Tuning a nanobody against a bacterial OmpA-like domain

The starting design was a nanobody of 113 residues, placed against a bacterial OmpA-like domain-containing protein. Every structure here, and every conclusion about binding, came from computational prediction rather than measurement.

Target sequence: MGGSSAPMGTMAAAHPTGPTGIRMASKPPTANLNVVFRSGSADLTPQAITVLNHLGEALTSNQLSSYHFKIVGHTDTTGNAATNLTLSEQRAEAVKNYLATKFNVPAAKLQATGAGESDLLVPTPPNTPELRNRRVEIVNLGQ

Starting nanobody, numbered sequentially along its chain: QVQLVESGGGLVQPGRSLRLSCAASGYTISNKVMAWYRQAPGKQRELVASILSDGDALYADSVKGRFTISRDNGKNTVYLQMNSLKPEDTAVYYCNVILSIYWGQGTQVTVSS

A model of the two together, with the target as the first chain:
Amino acid sequence: MGGSSAPMGTMAAAHPTGPTGIRMASKPPTANLNVVFRSGSADLTPQAITVLNHLGEALTSNQLSSYHFKIVGHTDTTGNAATNLTLSEQRAEAVKNYLATKFNVPAAKLQATGAGESDLLVPTPPNTPELRNRRVEIVNLGQ
Amino acid sequence: QVQLVESGGGLVQPGRSLRLSCAASGYTISNKVMAWYRQAPGKQRELVASILSDGDALYADSVKGRFTISRDNGKNTVYLQMNSLKPEDTAVYYCNVILSIYWGQGTQVTVSS
């Protein structure tokens, strides 16, 4: 899996004219945001908090309030797979707790899970530090 | 009905600049977290930049230092100033409320010699 730091779904264009502009159904958008973590840590960095504040304000808006979201934690390939699975789960839970506590996003709307090192954004050999893989991915699951 | 209309795209040489506009109708953007996304052919749509209701901005690492998101609430419009354009910036650019599932037509940006 390659890609940018924030891959999102594809959408067919709607005509720009008129107040009823055609809105086309598309795959729910994902925001593969760089919620950066130090190696071996699930502590939220200041940069992570900046990202999460944008997400938290959005999640409490009227336009998104009816949706459910999946929070998927990831690691790079340093360390062992079992430790990385646990770490990725802790990262996802840290993000969920921040959103629920700081922005009062109902916990029932947030599903936290970890993928460990099994779903790399940037392919790397084993035991390779890679900041872009130490991330949390946010997926809009729809209503 | 909410409508977001992106404009300002075009064909430019590497190193040049473009300014994208996103005009909203059917609702007020002043209290929304607005964002620019882009989608290159064969790629997933990605977040490029977002701006809080108070003006604080967040950028994807690939555009930080080169792109600037801004808003003019009086014109109900969001902007993306894109400087030092590179071929990898080639994409259709979309404006939206962050994480929304409703999308406009977008505006094509092509950076090519």

The nanobody's CDR1 and CDR2 lay along a target helix, with V33 against the target's E57 and A58, and S50, L52 and L58 gathered around its H54. CDR3 reached the neighbouring strands, where L99 met the target's F69 and made a backbone hydrogen bond to its N140. Each trial was built on, and compared with, the best design so far, which we will call the template. Mutations always refer to the nanobody.

Trial 1. We begin in CDR1 with Y27N, replacing a tyrosine that rested against the target's Q63. Predicted affinity was essentially unchanged, and the template stayed. The pose shifted and N27 found no lasting partner, suggesting that the ring had contributed little.

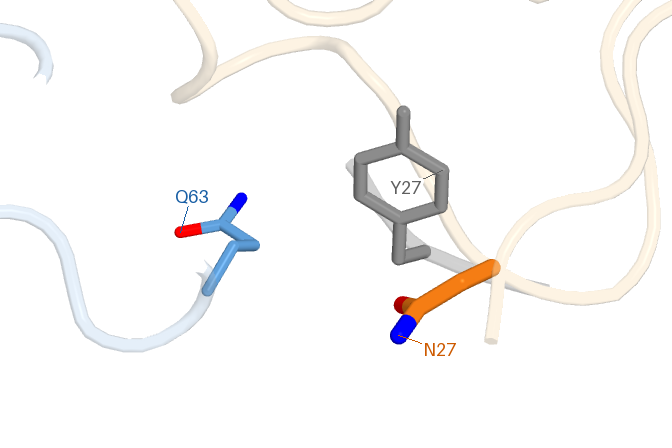
Y27N near the target's Q63, with the old side chain gray, the new one orange and target residues blue. In every panel, a dashed line is a polar contact in that particular model; only those that persist from model to model count as bonds in the text.

Trial 2. Next came L58I+L99Y. In CDR2, L58 had touched the target's V51 and H54, while L99 in CDR3 lay against L55 and F69. The predicted effect was negative, and the pair was dropped. The model could not place the variant reliably. Tyrosine may have been too large for that greasy site, but the two mutations could not be separated.

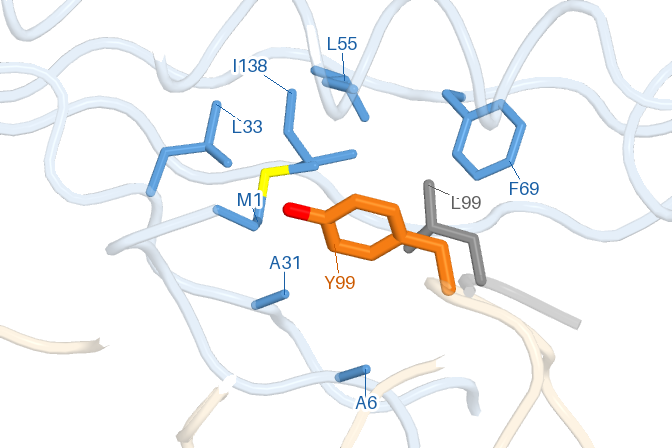
L99Y among target residues including L33, L55, F69 and I138.

Trial 3. V33I+S50T enlarged both the CDR1 valine beside the target's E57 and A58 and the CDR2 serine hydrogen-bonded to its H54. This variant was expected to be a weaker binder and was set aside. Its pose was uncertain; either added carbon might have crowded the helix.

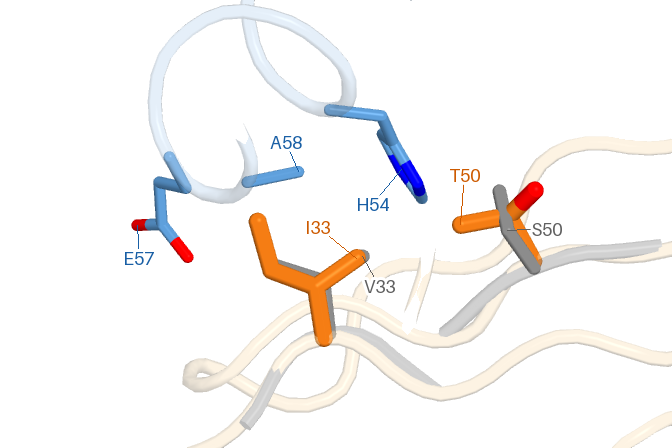
V33I+S50T laid onto the template's pose, beside the target's H54, E57 and A58.

Trial 4. L99F put an aromatic ring where leucine had met the target's L55 and F69. Predicted affinity decreased, so leucine stayed. No dependable pose emerged. Since phenylalanine is also hydrophobic, size or shape was the likelier problem, as it may have been for tyrosine.

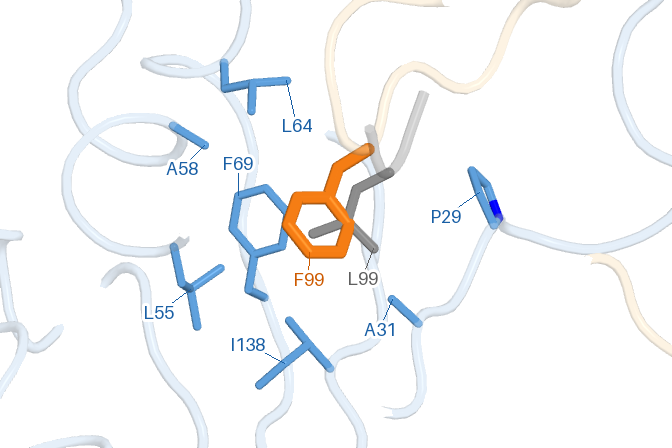
L99F with target residues including A31, L55, F69 and I138.

Trial 5. I51F changed a CDR2 residue that only grazed the target's H54. It was expected to reduce affinity and was not kept. The placement became uncertain, which so faint a contact hardly explained; perhaps the ring disturbed the nanobody's own packing beneath the loop.

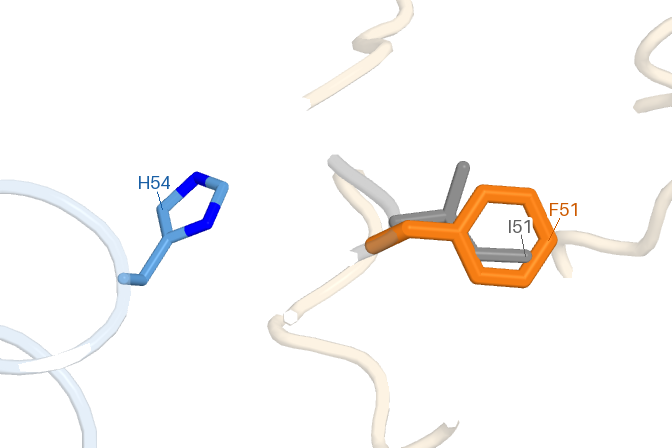
I51F near the target's H54.

Trial 6. Y27R offered a long, positive side chain in place of the tyrosine on the target's Q63. The predicted effect was neutral, leaving the template in place. R27 held no stable contact, but the nanobody shifted and its V97 reached Q63. Again the tyrosine appeared dispensable.

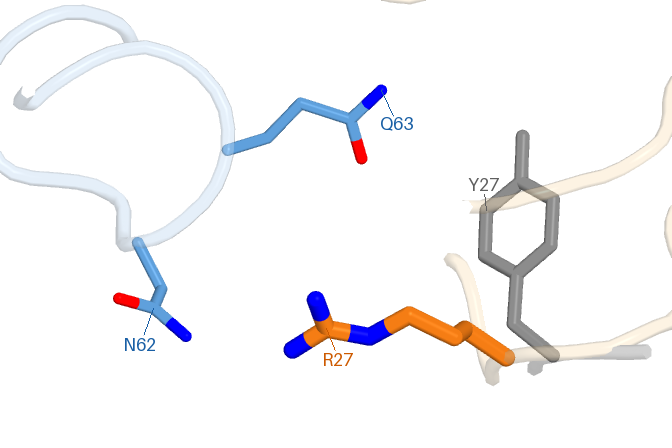
Y27R beside the target's N62 and Q63.

Trial 7. L52N swapped the CDR2 leucine lying across the target's H54 and E57 for an amide of similar size. Predicted affinity increased sharply, and this became the template. N52 stayed against H54 and hydrogen-bonded to E57. As the pose adjusted, the nanobody's I98 reached the target's L33, and its W103 reached A31. A hydrogen-bond donor probably suited the charged glutamate better than a hydrocarbon did.

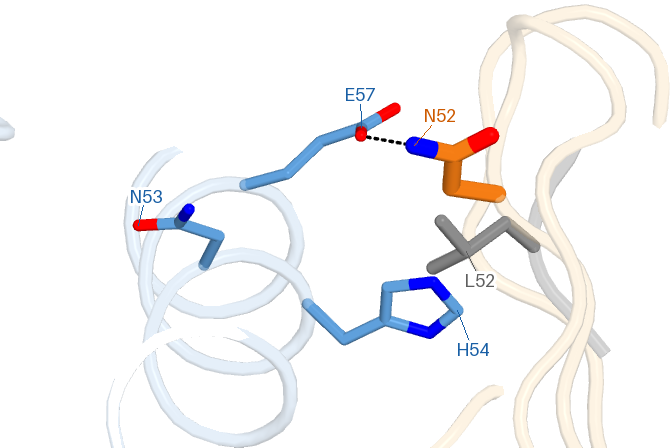
L52N with the target's N53, H54 and E57.

Trial 8. I101T made a CDR3 residue smaller and more polar, where isoleucine had touched the target's N140. The variant was expected to be a much weaker binder and was discarded. T101 still met N140 in a shifted pose, so the contacts left the drop unexplained, though lost hydrophobic surface may have mattered.

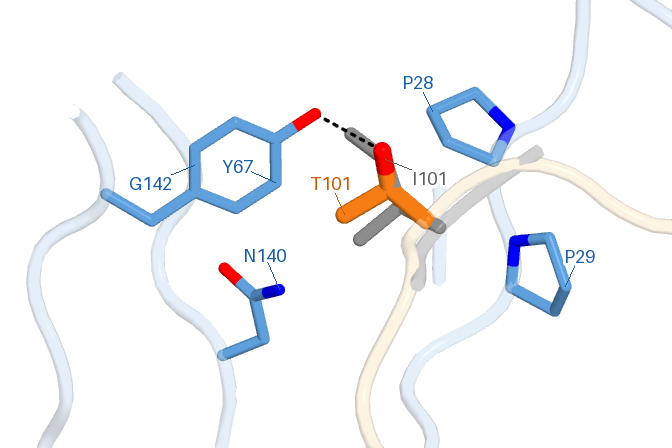
I101T near the target's P28, P29, Y67, N140 and G142.

Trial 9. V33I now came alone, lengthening the valine against the target's E57 and A58. The predicted effect was strongly negative, and valine was retained. The complex had no well-defined arrangement, suggesting that the helix left no room here for even one more carbon.

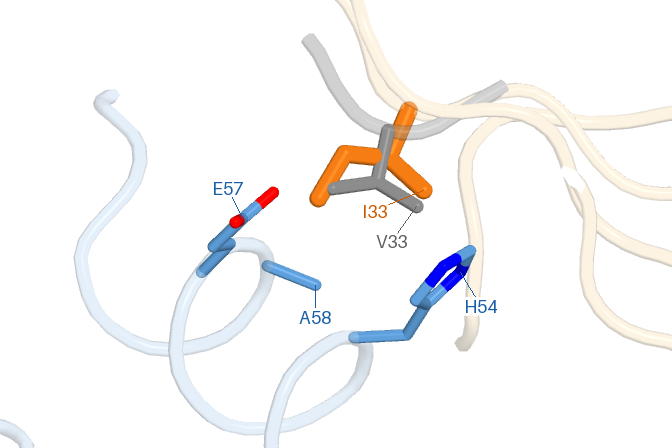
V33I facing the target's H54, E57 and A58.

Trial 10. S50T added a methyl to the serine bonded to the target's H54. Predicted affinity held about level, and the template stood. T50 preserved the hydrogen bond, although the nanobody's W103 slipped off the target's A31. This pointed to V33I as the likelier liability in trial 3.

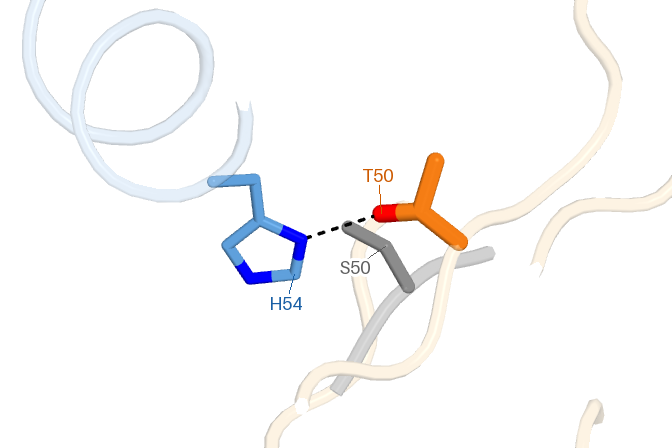
S50T beside the target's H54.

Trial 11. L58S shrank the leucine covering the target's V51 and H54. It was expected to leave affinity much the same and was not adopted. S58 merely brushed those residues and the target's T50. In the shifted pose, the nanobody's Y27 left Q63, while its Q44 gained a hydrogen bond to N32 and contact with L121, and its I98 met L55. Those gains may have offset the losses.

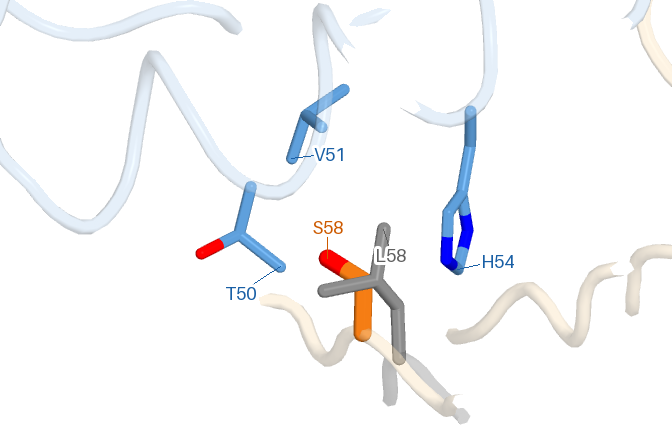
L58S with the target's T50, V51 and H54.

Trial 12. L58V+I98M shortened the same leucine and replaced the CDR3 isoleucine touching the target's L33. The predicted effect was negligible, and neither was carried forward. V58 met the target's T50 and H54, M98 lay against H54 and A58, and the nanobody's L47 lost L33. Contacts seemed to have been traded without net benefit.

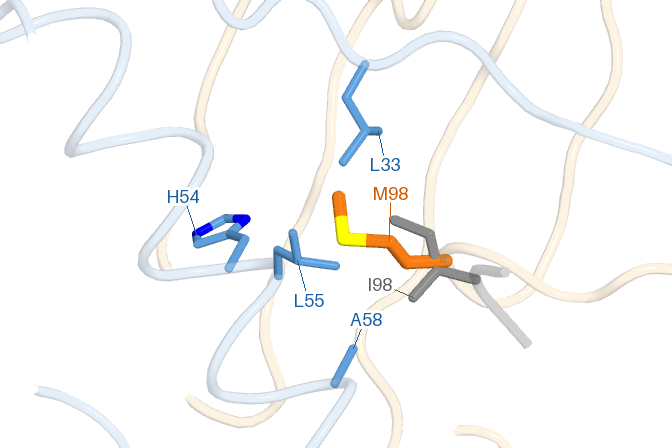
I98M among the target's L33, H54, L55 and A58.

Trial 13. V33K introduced a positive charge where valine sat against the target's E57 and A58. Predicted affinity fell steeply, so the template remained. A salt bridge to E57 might have seemed possible, but no trustworthy pose appeared. Like isoleucine, lysine was probably too big.

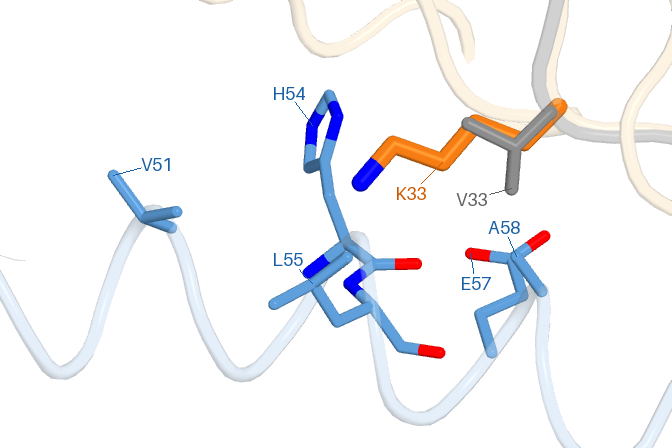
V33K laid onto the template's pose, near target residues including H54, E57 and A58.

Trial 14. Y27W+S100A enlarged the ring on the target's Q63 and removed the hydroxyl from a CDR3 serine that skimmed its A31, L64 and N140. The pair was expected to enhance affinity, and both entered the template. W27 only grazed Q63, A100 only grazed P29, and the nanobody's W103 lost A31 as the pose moved. These contacts did not explain the gain, and neither mutation could be credited alone.

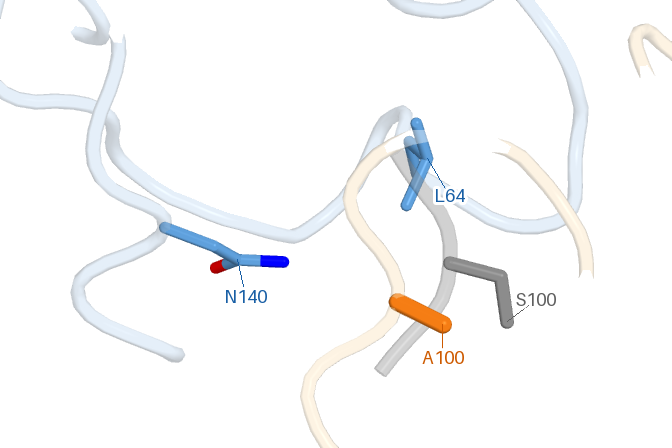
S100A near the target's L64 and N140.

Trial 15. I101Q placed a flexible amide where isoleucine now touched the target's Y67 and N140. The variant was expected to be a weaker binder and was left behind. Q101 met the target's T30 instead, while the nanobody's L99 traded A31 for N32 and its W103 regained A31. As with threonine, a polar side chain seemed a poor substitute.

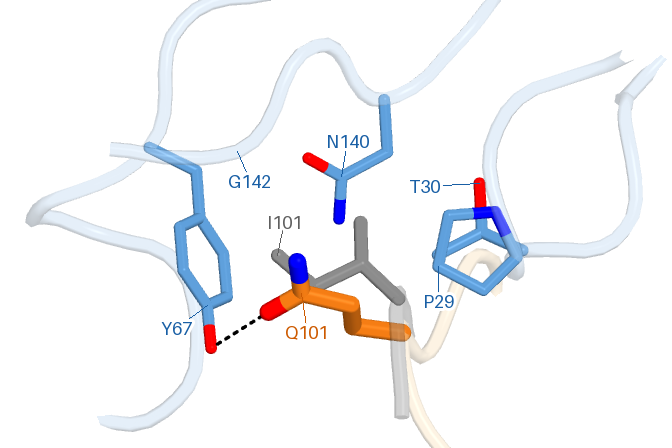
I101Q with target residues including P29, T30, Y67 and N140.

Trial 16. N52T replaced the asparagine that touched the target's H54 and hydrogen-bonded to its E57. Predicted affinity decreased, and asparagine stayed. T52 contacted both residues but lacked the bond, and a new one from the nanobody's D56 to H54 apparently did not compensate. Polarity alone seemed insufficient without the amide's reach.

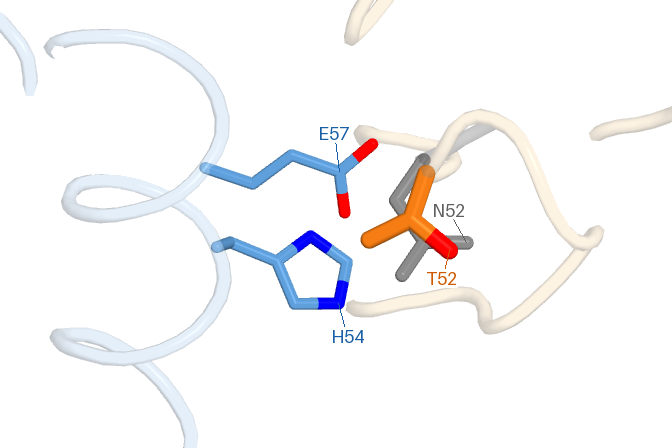
N52T beside the target's H54 and E57.

Trial 17. I101W put tryptophan in place of the isoleucine against the target's Y67 and N140. It was expected to enhance affinity greatly and became the template. W101 kept those partners and spread across the target's M24, A25, K27, P28, P29 and G142, hydrogen-bonding to N140 and, backbone to backbone, to A25. The pose shifted, bringing the nanobody's D61 against the target's R132. The broad ring probably gave this proline-bearing loop a surface to settle on.

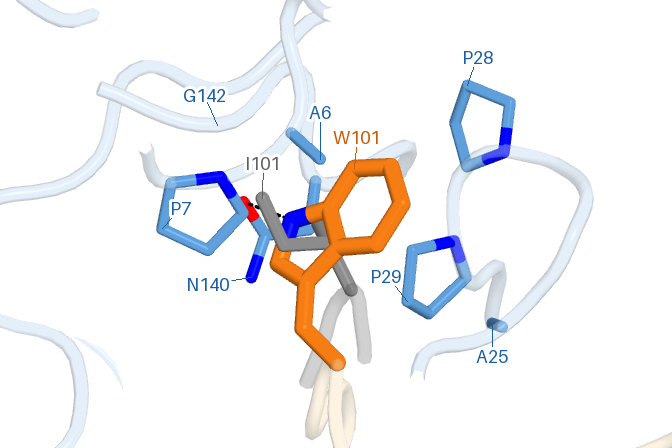
I101W among target residues including A25, P28, P29, N140 and G142.

That was the best design overall. It carried Y27W+L52N+S100A+I101W, had a confidently modelled interface, and was expected to be a far stronger binder than the start.

Final nanobody: QVQLVESGGGLVQPGRSLRLSCAASGWTISNKVMAWYRQAPGKQRELVASINSDGDALYADSVKGRFTISRDNGKNTVYLQMNSLKPEDTAVYYCNVILAWYWGQGTQVTVSS

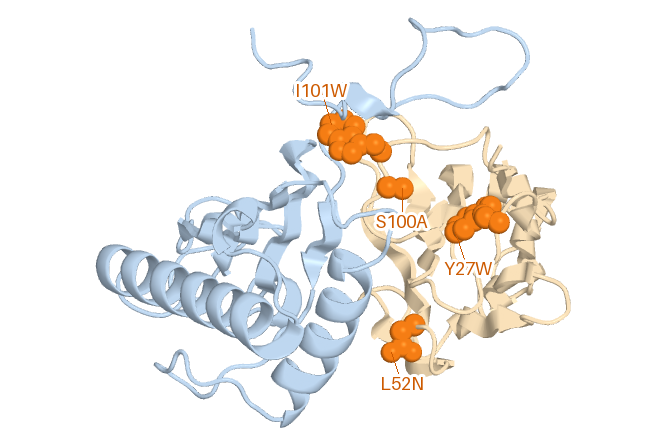
The final complex, with the target pale blue, the nanobody pale orange and side chains differing from the start as orange spheres.

So what did this target want? Along its helix, the predictions favored a compact valine at nanobody position 33, a small hydroxyl at 50 to bond with H54, and asparagine at 52 to bond with E57. Toward its strands, they favored leucine at nanobody position 99 beside F69, and tryptophan at 101 between the P28–P29 loop and N140. Positions 27 and 58 were forgiving, and W27 and A100 were supported only as a pair. The predictions argued against larger side chains at 33, aromatic rings at 51 or 99, leucine or threonine at 52, and polar threonine or glutamine at 101.